User: How can a nanobody grip a site made largely of loops, where nonpolar side chains lie among charges and exposed backbone? My target is an RmlC-like cupin from Pleosporales.

Target sequence: MARPIVLSARAIQNMPEESFPSTTPGGNVTWRTLLSSPSTPSTALTTGLARCAAQGGQLKCHRHSHPEIYYIVSGQGVVSIKGVERAVGKGDVVFIPGDAVHGVRNDDEGEELVWLYVFAADGFGEVVYQFCGEGAGKARL

Starting nanobody: QVQLQESGGGLVQPGGSLRLSCAASGTTFMSGYLGWYRQAPGKERELVASISYSGRARYAESVEGRFTISRDNVKNTLYLQMNSLKPEDTAMYYCRDFIYDSWGQGTQVTVSS

The predicted pose of the binder on its target:
Amino acid sequence: MARPIVLSARAIQNMPEESFPSTTPGGNVTWRTLLSSPSTPSTALTTGLARCAAQGGQLKCHRHSHPEIYYIVSGQGVVSIKGVERAVGKGDVVFIPGDAVHGVRNDDEGEELVWLYVFAADGFGEVVYQFCGEGAGKARL
Amino acid sequence: QVQLQESGGGLVQPGGSLRLSCAASGTTFMSGYLGWYRQAPGKERELVASISYSGRARYAESVEGRFTISRDNVKNTLYLQMNSLKPEDTAMYYCRDFIYDSWGQGTQVTVSS
């Protein structure tokens, strides 16, 4: 049975960031995995905080079978889902259906874009990223 | 209940090295996010280094290049390798489990000639 967890914002800020390997066409997004087996005793949910830097920070085009929710914590940017771009900002909720091609970009000049992501999965390792383009690679993060 | 316990502190001359260890007691496992903090007399406790389950690390600017944080997930042990020690590194060093907000009791490091 999983124990209750409260992660303070201060603790989160002290955690190291994660990124795609340079050989992966995922872009320069970074994130912190907050709840995910095996890092935490999770049985149903995986969540973390993702960040795109100002002036072109990007999570490049990809898809995965698990549906996903974003909650925009701060900043503004553009989410593309199935080829349709939508502006997003603080307080917005985004639902991404399973297997829908999507990406995120931050064209703001000074403010980073930060969002909470949630998968209905025990761990991030269950989510297989498929990047766009002919012959695009796969990644488990 | 998780009890964290540090070891490896001591007295060392400037330029020397120490290796700190932190272990969880009993059958409990440390979580995916761990760190080392330090507190010098009259100062606030500060982050020294943190590490994720996969081994990604973050360092305070004052120790980068001199200290190395590492973990052994099989042995359930956290380490801090401290090289090129300076008098300003003198402090009580604490390990922390970020997920469960657990701290050890501390181990003293004193850098003095």

Advisor: It has to cover nonpolar surface while giving partners to the polar groups it takes out of water. All structures here are predicted, and every verdict on binding is computed from them rather than measured. Numbering is sequential along each chain, not by an antibody scheme.

User: What does Y53W in the binder's CDR2 do?

Advisor: It is predicted to be neutral. Tyr53 rests against the target's Pro38 and Ser39, while tryptophan keeps only Pro38. The larger ring seems to add nothing, so the starting sequence remains the best design so far.

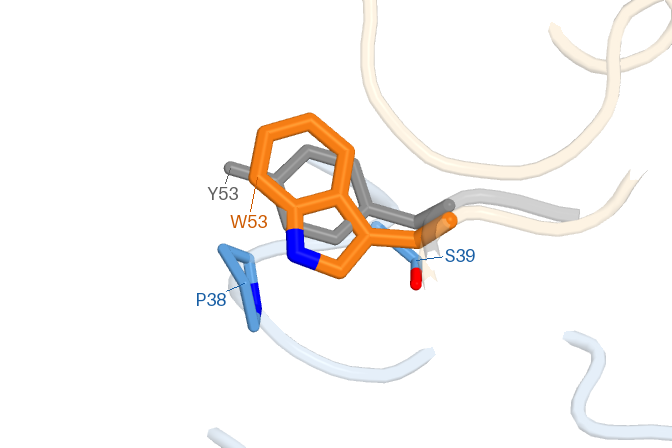
Y53W beside target Pro38 and Ser39, with the old side chain gray, the new one orange and target residues blue. The close-ups each come from a single predicted structure, whose polar contacts are dashed; only those that persist from model to model count as bonds in the text.

User: And R58K, also in CDR2?

Advisor: This mutation is predicted to boost binding. Like arginine, lysine hydrogen bonds to the backbone of target Gln13 and lies against Pro16, though it gives up Asn14. Elsewhere, binder Tyr100 gains target Pro41, and binder Phe98 loses target Ala11. Both arginine and lysine put a positive charge near the target's Arg32. Lysine's smaller charged group may be easier to accommodate there, but the contacts do not settle it. R58K is carried forward.

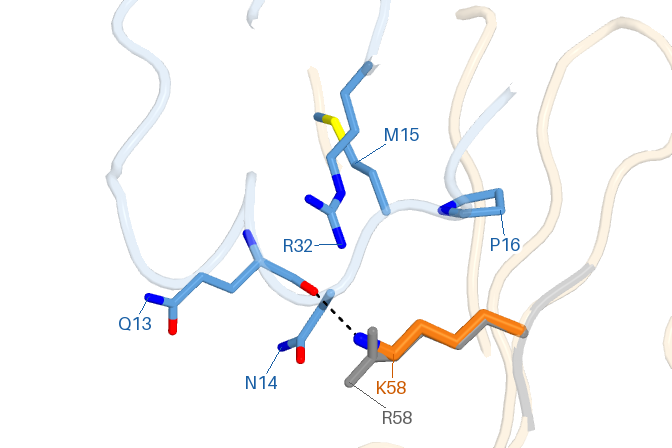
R58K with target Gln13, Asn14, Pro16 and Arg32.

User: What about G32L in CDR1 together with S54R in CDR2?

Advisor: The pair is predicted to be beneficial. Gly32 offers only a backbone hydrogen bond to target Ser39, whereas leucine nestles against Thr33, Leu34 and Ser39. Ser54 has no lasting contact, but arginine reaches target Glu18 and hydrogen bonds to the backbone of Leu141. Binder Ser52 also takes over from Tyr33 in bonding to Glu18.

Added nonpolar packing and a positive charge near an acid could both help, and this step cannot separate them. Both mutations join R58K in the best design so far.

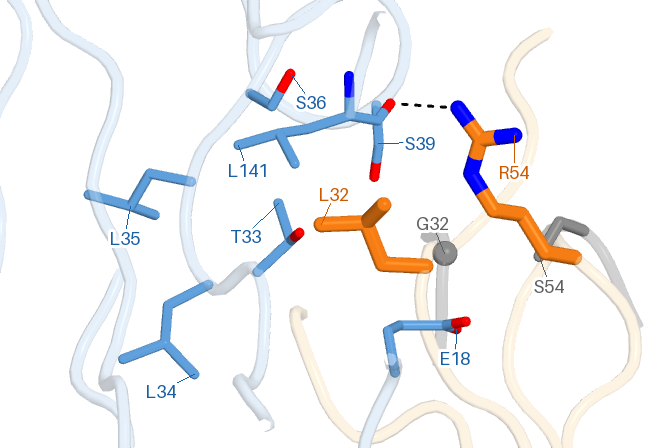
G32L and S54R with target Glu18, Thr33, Leu34, Ser39 and Leu141.

User: How does L32K compare with that design?

Advisor: It is predicted to diminish binding. Lysine forms a salt bridge with target Glu18, keeps Thr33 and makes a backbone hydrogen bond to Ser39, but leaves Leu34. Meanwhile the binder's Ser52, Arg54 and Arg56 all lose Glu18. The salt bridge may simply displace existing partners while costing nonpolar contact. Leu32 stays.

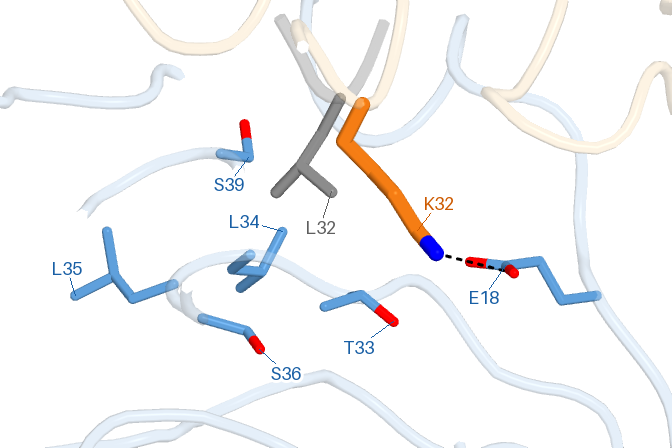
L32K with target Glu18, Thr33, Leu34 and Ser39.

User: What happens next door with S31E?

Advisor: The prediction is strongly deleterious. Serine only grazes target Ser39, and glutamate only grazes Pro38 and Ser39. Binder Ile99 gains target Ile5, but Leu32 loses target Thr33, and Ser52 and Arg54 lose target Glu18. An added negative charge may unsettle the loops around that acid, though these contacts do not explain so large a drop. Ser31 is kept.

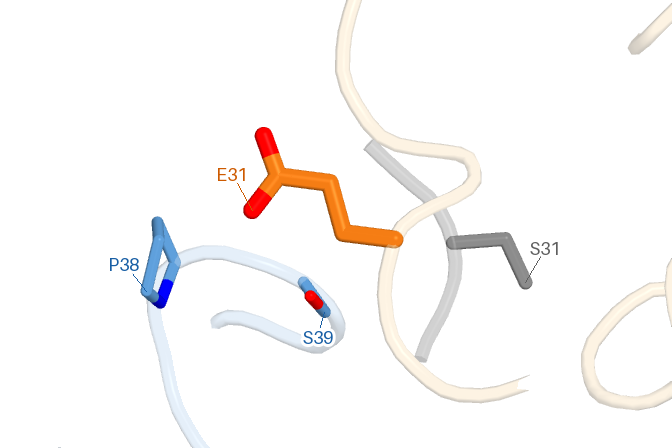
S31E near target Pro38 and Ser39.

User: And I51L in CDR2 with I99G in CDR3?

Advisor: Predicted binding is greatly diminished, and the variant has no reliable placement on the target. Beforehand, Ile51 just brushes target Pro16, while Ile99 sits against Leu7. Glycine would remove that nonpolar contact and loosen CDR3, but leucine could also disturb the nanobody's own packing. Neither can be blamed alone, and both are dropped.

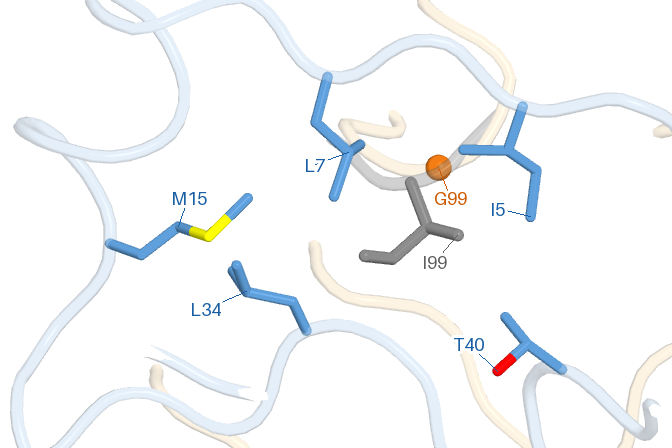
I99G laid onto the earlier design's pose, with target Ile5, Leu7, Met15, Leu34 and Thr40.

User: What do F29N in CDR1 and F98L in CDR3 do together?

Advisor: They are predicted to leave binding about unchanged. Phe29 has no consistent contact, and asparagine merely skims target Pro38 and Ser39. Phe98 covers target Ala11, Asn14 and Met15, and leucine retains Asn14 and Met15. This suggests that a smaller nonpolar side chain can serve at 98, at least in this pairing. Neither mutation is adopted.

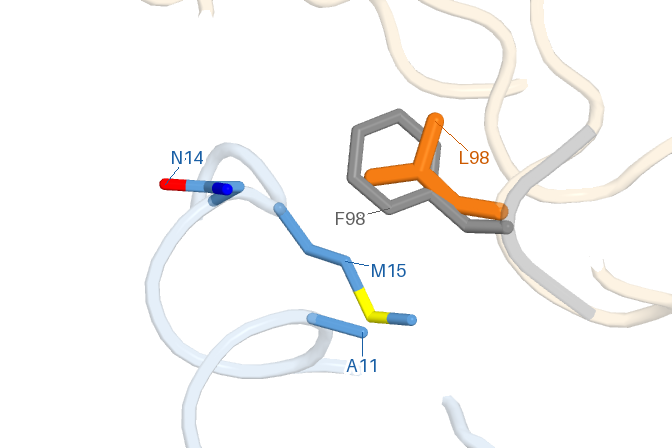
F98L with target Ala11, Asn14 and Met15.

User: How does the isomer swap L32I fare?

Advisor: It is predicted to be deleterious. Isoleucine still meets target Thr33 and Ser39 but misses Leu34, and the binder's Ser52, Arg54 and Arg56 again lose target Glu18. Branching closer to the backbone probably changes the fit, so shape appears to matter as well as hydrophobicity. Leucine is retained.

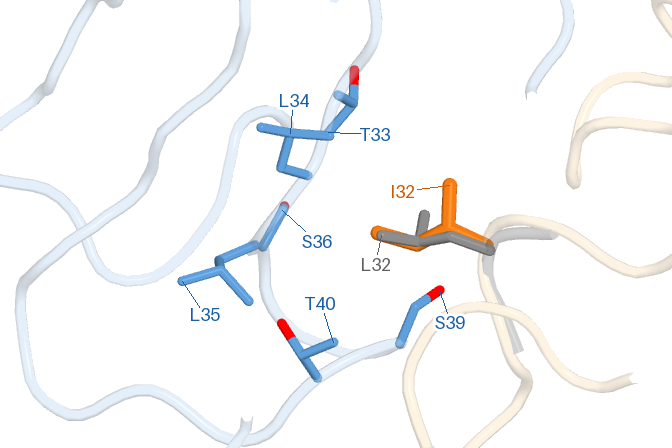
L32I with target Thr33, Leu34 and Ser39.

User: What about Y100F in CDR3?

Advisor: This step comes out neutral in the predictions. Tyr100 lies against target Arg3 and Ile5 and hydrogen bonds to the backbone of Ser39. Phenylalanine, lacking the hydroxyl, keeps only Arg3. That bond seems to contribute little, perhaps because water can replace it. The best design so far keeps tyrosine.

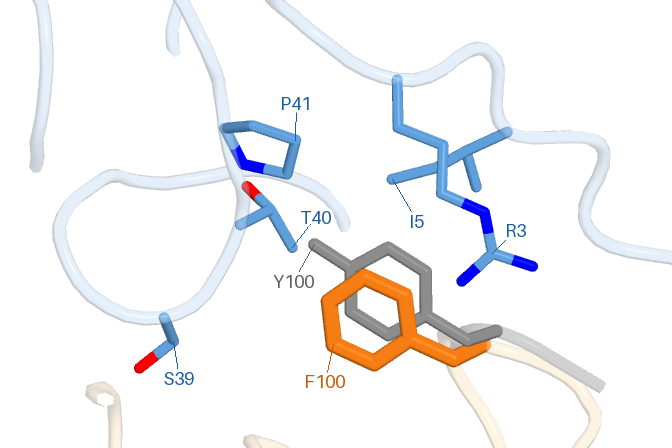
Y100F with target Arg3, Ile5 and Ser39.

User: And S50D with K58H, both in CDR2?

Advisor: Together they are predicted to be highly deleterious, and no dependable bound arrangement emerges. Ser50 normally hydrogen bonds to the backbone of target Asn14 and touches Pro16, while Lys58 lies along those same residues. Aspartate might bury a charge beside a backbone carbonyl, and histidine lacks lysine's flexible reach. Either could be responsible, and neither is kept.

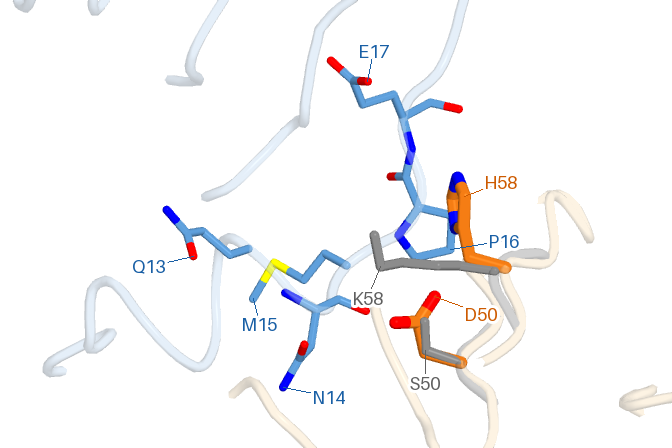
K58H and S50D laid onto the earlier design's pose, with target Gln13 through Glu17.

User: What does S52F do in that loop?

Advisor: Little change in binding is predicted. Serine's hydrogen bond to target Glu18 gives way to ring packing against Glu18 and Thr33. The binder also gains contact with target Pro38 and Pro41, but its Leu32 loses Thr33, and its Arg54 and Arg56 lose Glu18. Gains and losses plausibly cancel, and Ser52 stays.

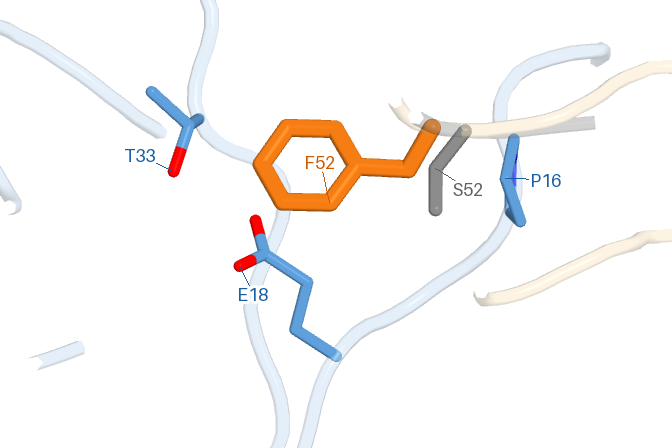
S52F with target Pro16, Glu18 and Thr33.

User: How about Y33F in CDR1 plus A57P in CDR2?

Advisor: This combination is predicted to diminish binding sharply, leaving the nanobody's position uncertain. Tyr33 covers target Met15, Pro16 and Thr33 and hydrogen bonds to the Thr33 backbone, whereas Ala57 hardly reaches Pro16. Phenylalanine lacks the hydroxyl for such a bond, and proline could distort the binder's backbone. The step does not distinguish these explanations, and both mutations are discarded.

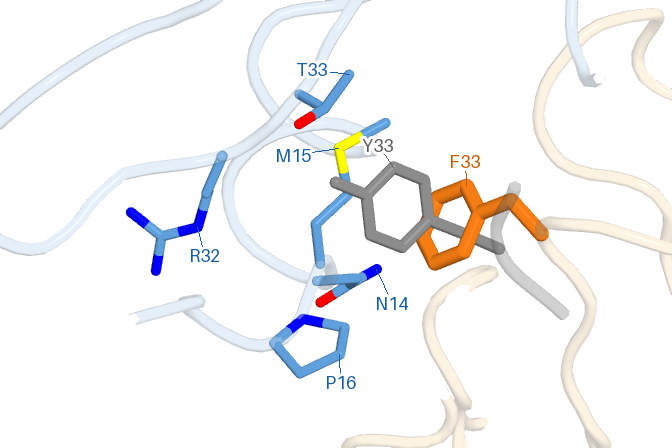
Y33F with target Met15, Pro16 and Thr33.

User: And M30L in CDR1 with S50R?

Advisor: A large loss of binding is predicted, again without a trustworthy complex. Met30 makes a backbone hydrogen bond to target Ser39, which leucine could in principle preserve. Ser50 sits close against target Asn14 and Pro16, where arginine may not fit. A need for a small, uncharged residue would also agree with the S50D step, although neither mutation appears alone. The pair is left behind.

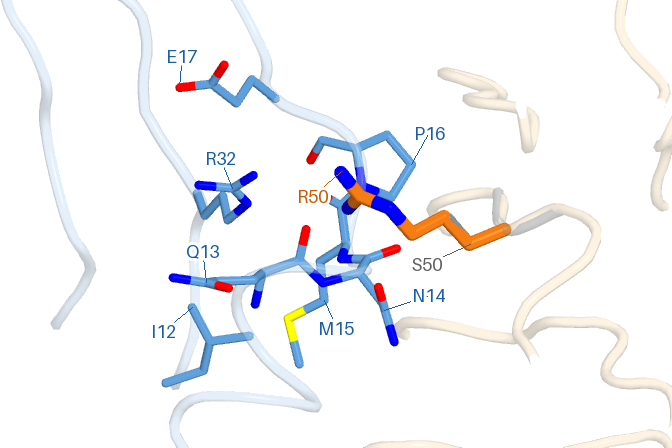
S50R laid onto the earlier design's pose, with target Ile12 through Glu17 and Arg32.

User: What comes of M30F and L32Y, both in CDR1?

Advisor: They are predicted to be deleterious. Phe30 loses the backbone bond to target Ser39 and finds no stable replacement. Tyr32 touches and hydrogen bonds to target Glu18, keeps Thr33 and makes a backbone bond to Ser39, but misses Leu34. Binder Arg54 loses Glu18 as well. The pattern resembles L32K, though Phe30 may share the blame. The best design so far is unchanged.

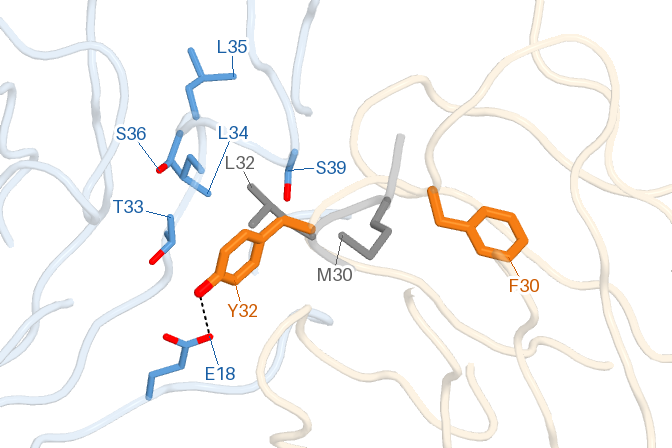
L32Y and M30F with target Glu18, Thr33, Leu34 and Ser39.

User: What about L32G with R56N in CDR2?

Advisor: Binding is predicted to diminish. Glycine recovers its backbone bond to target Ser39 but gives up leucine's packing. Arg56 lies against target Glu18 and hydrogen bonds to Ser19, while the shorter, uncharged asparagine reaches only Pro16. Binder Ser52 and Arg54 also lose Glu18. Lost packing and lost charge could each matter, and neither mutation is carried forward.

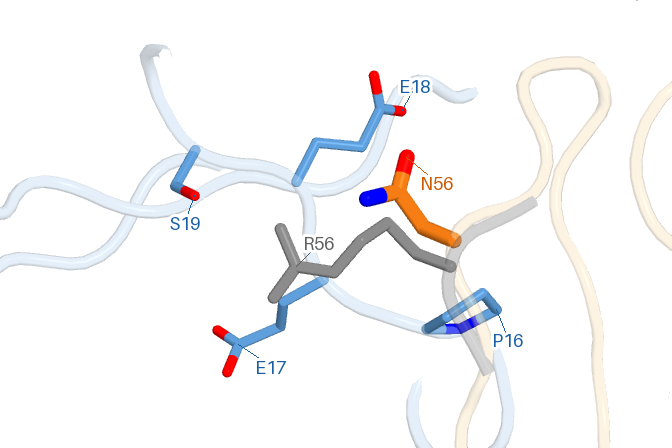
R56N with target Pro16, Glu17, Glu18 and Ser19.

User: Which design is best overall?

Advisor: The one carrying G32L, S54R and R58K, which is predicted to bind far better than the start and has a confidently modelled interface.

Final sequence: QVQLQESGGGLVQPGGSLRLSCAASGTTFMSLYLGWYRQAPGKERELVASISYRGRAKYAESVEGRFTISRDNVKNTLYLQMNSLKPEDTAMYYCRDFIYDSWGQGTQVTVSS

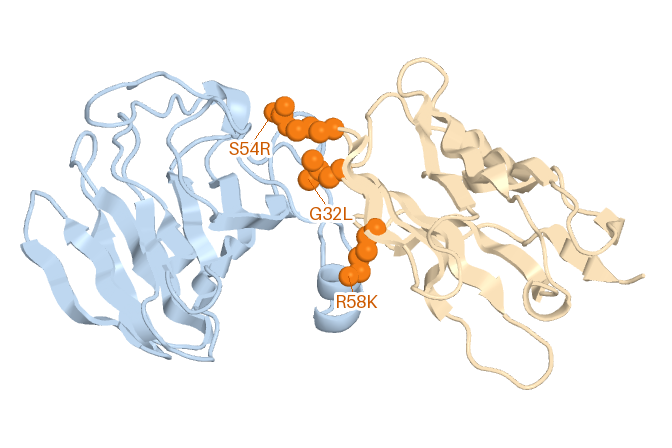
The whole final complex, with the target pale blue, the binder pale orange and side chains that differ from the start as orange spheres.

User: So what does this target want from a binder?

Advisor: The predictions favor leucine at binder position 32, the only residue tried there that reaches target Leu34, and lysine over arginine at 58, near target Arg32. Around target Glu18 they favor the long, positive Arg54 and Arg56, though that evidence comes from paired mutations.

The target's stretch from Asn14 to Pro16 is held by the binder's aromatic Tyr33, small polar Ser50 and nonpolar Phe98, with untested support from framework Tyr37 and Leu47. Binder Ile99 supplies nonpolar contact with target Leu7. Positions 29, 52, 53, 98 and 100 tolerate the substitutions tried, without predicted gain.

The predictions argue against glutamate at 31 and against trading Leu32 for another partner for target Glu18. Less certainly, since these mutations come in pairs, they favor keeping position 50 small and uncharged, the hydroxyl on Tyr33 and a nonpolar side chain at 99.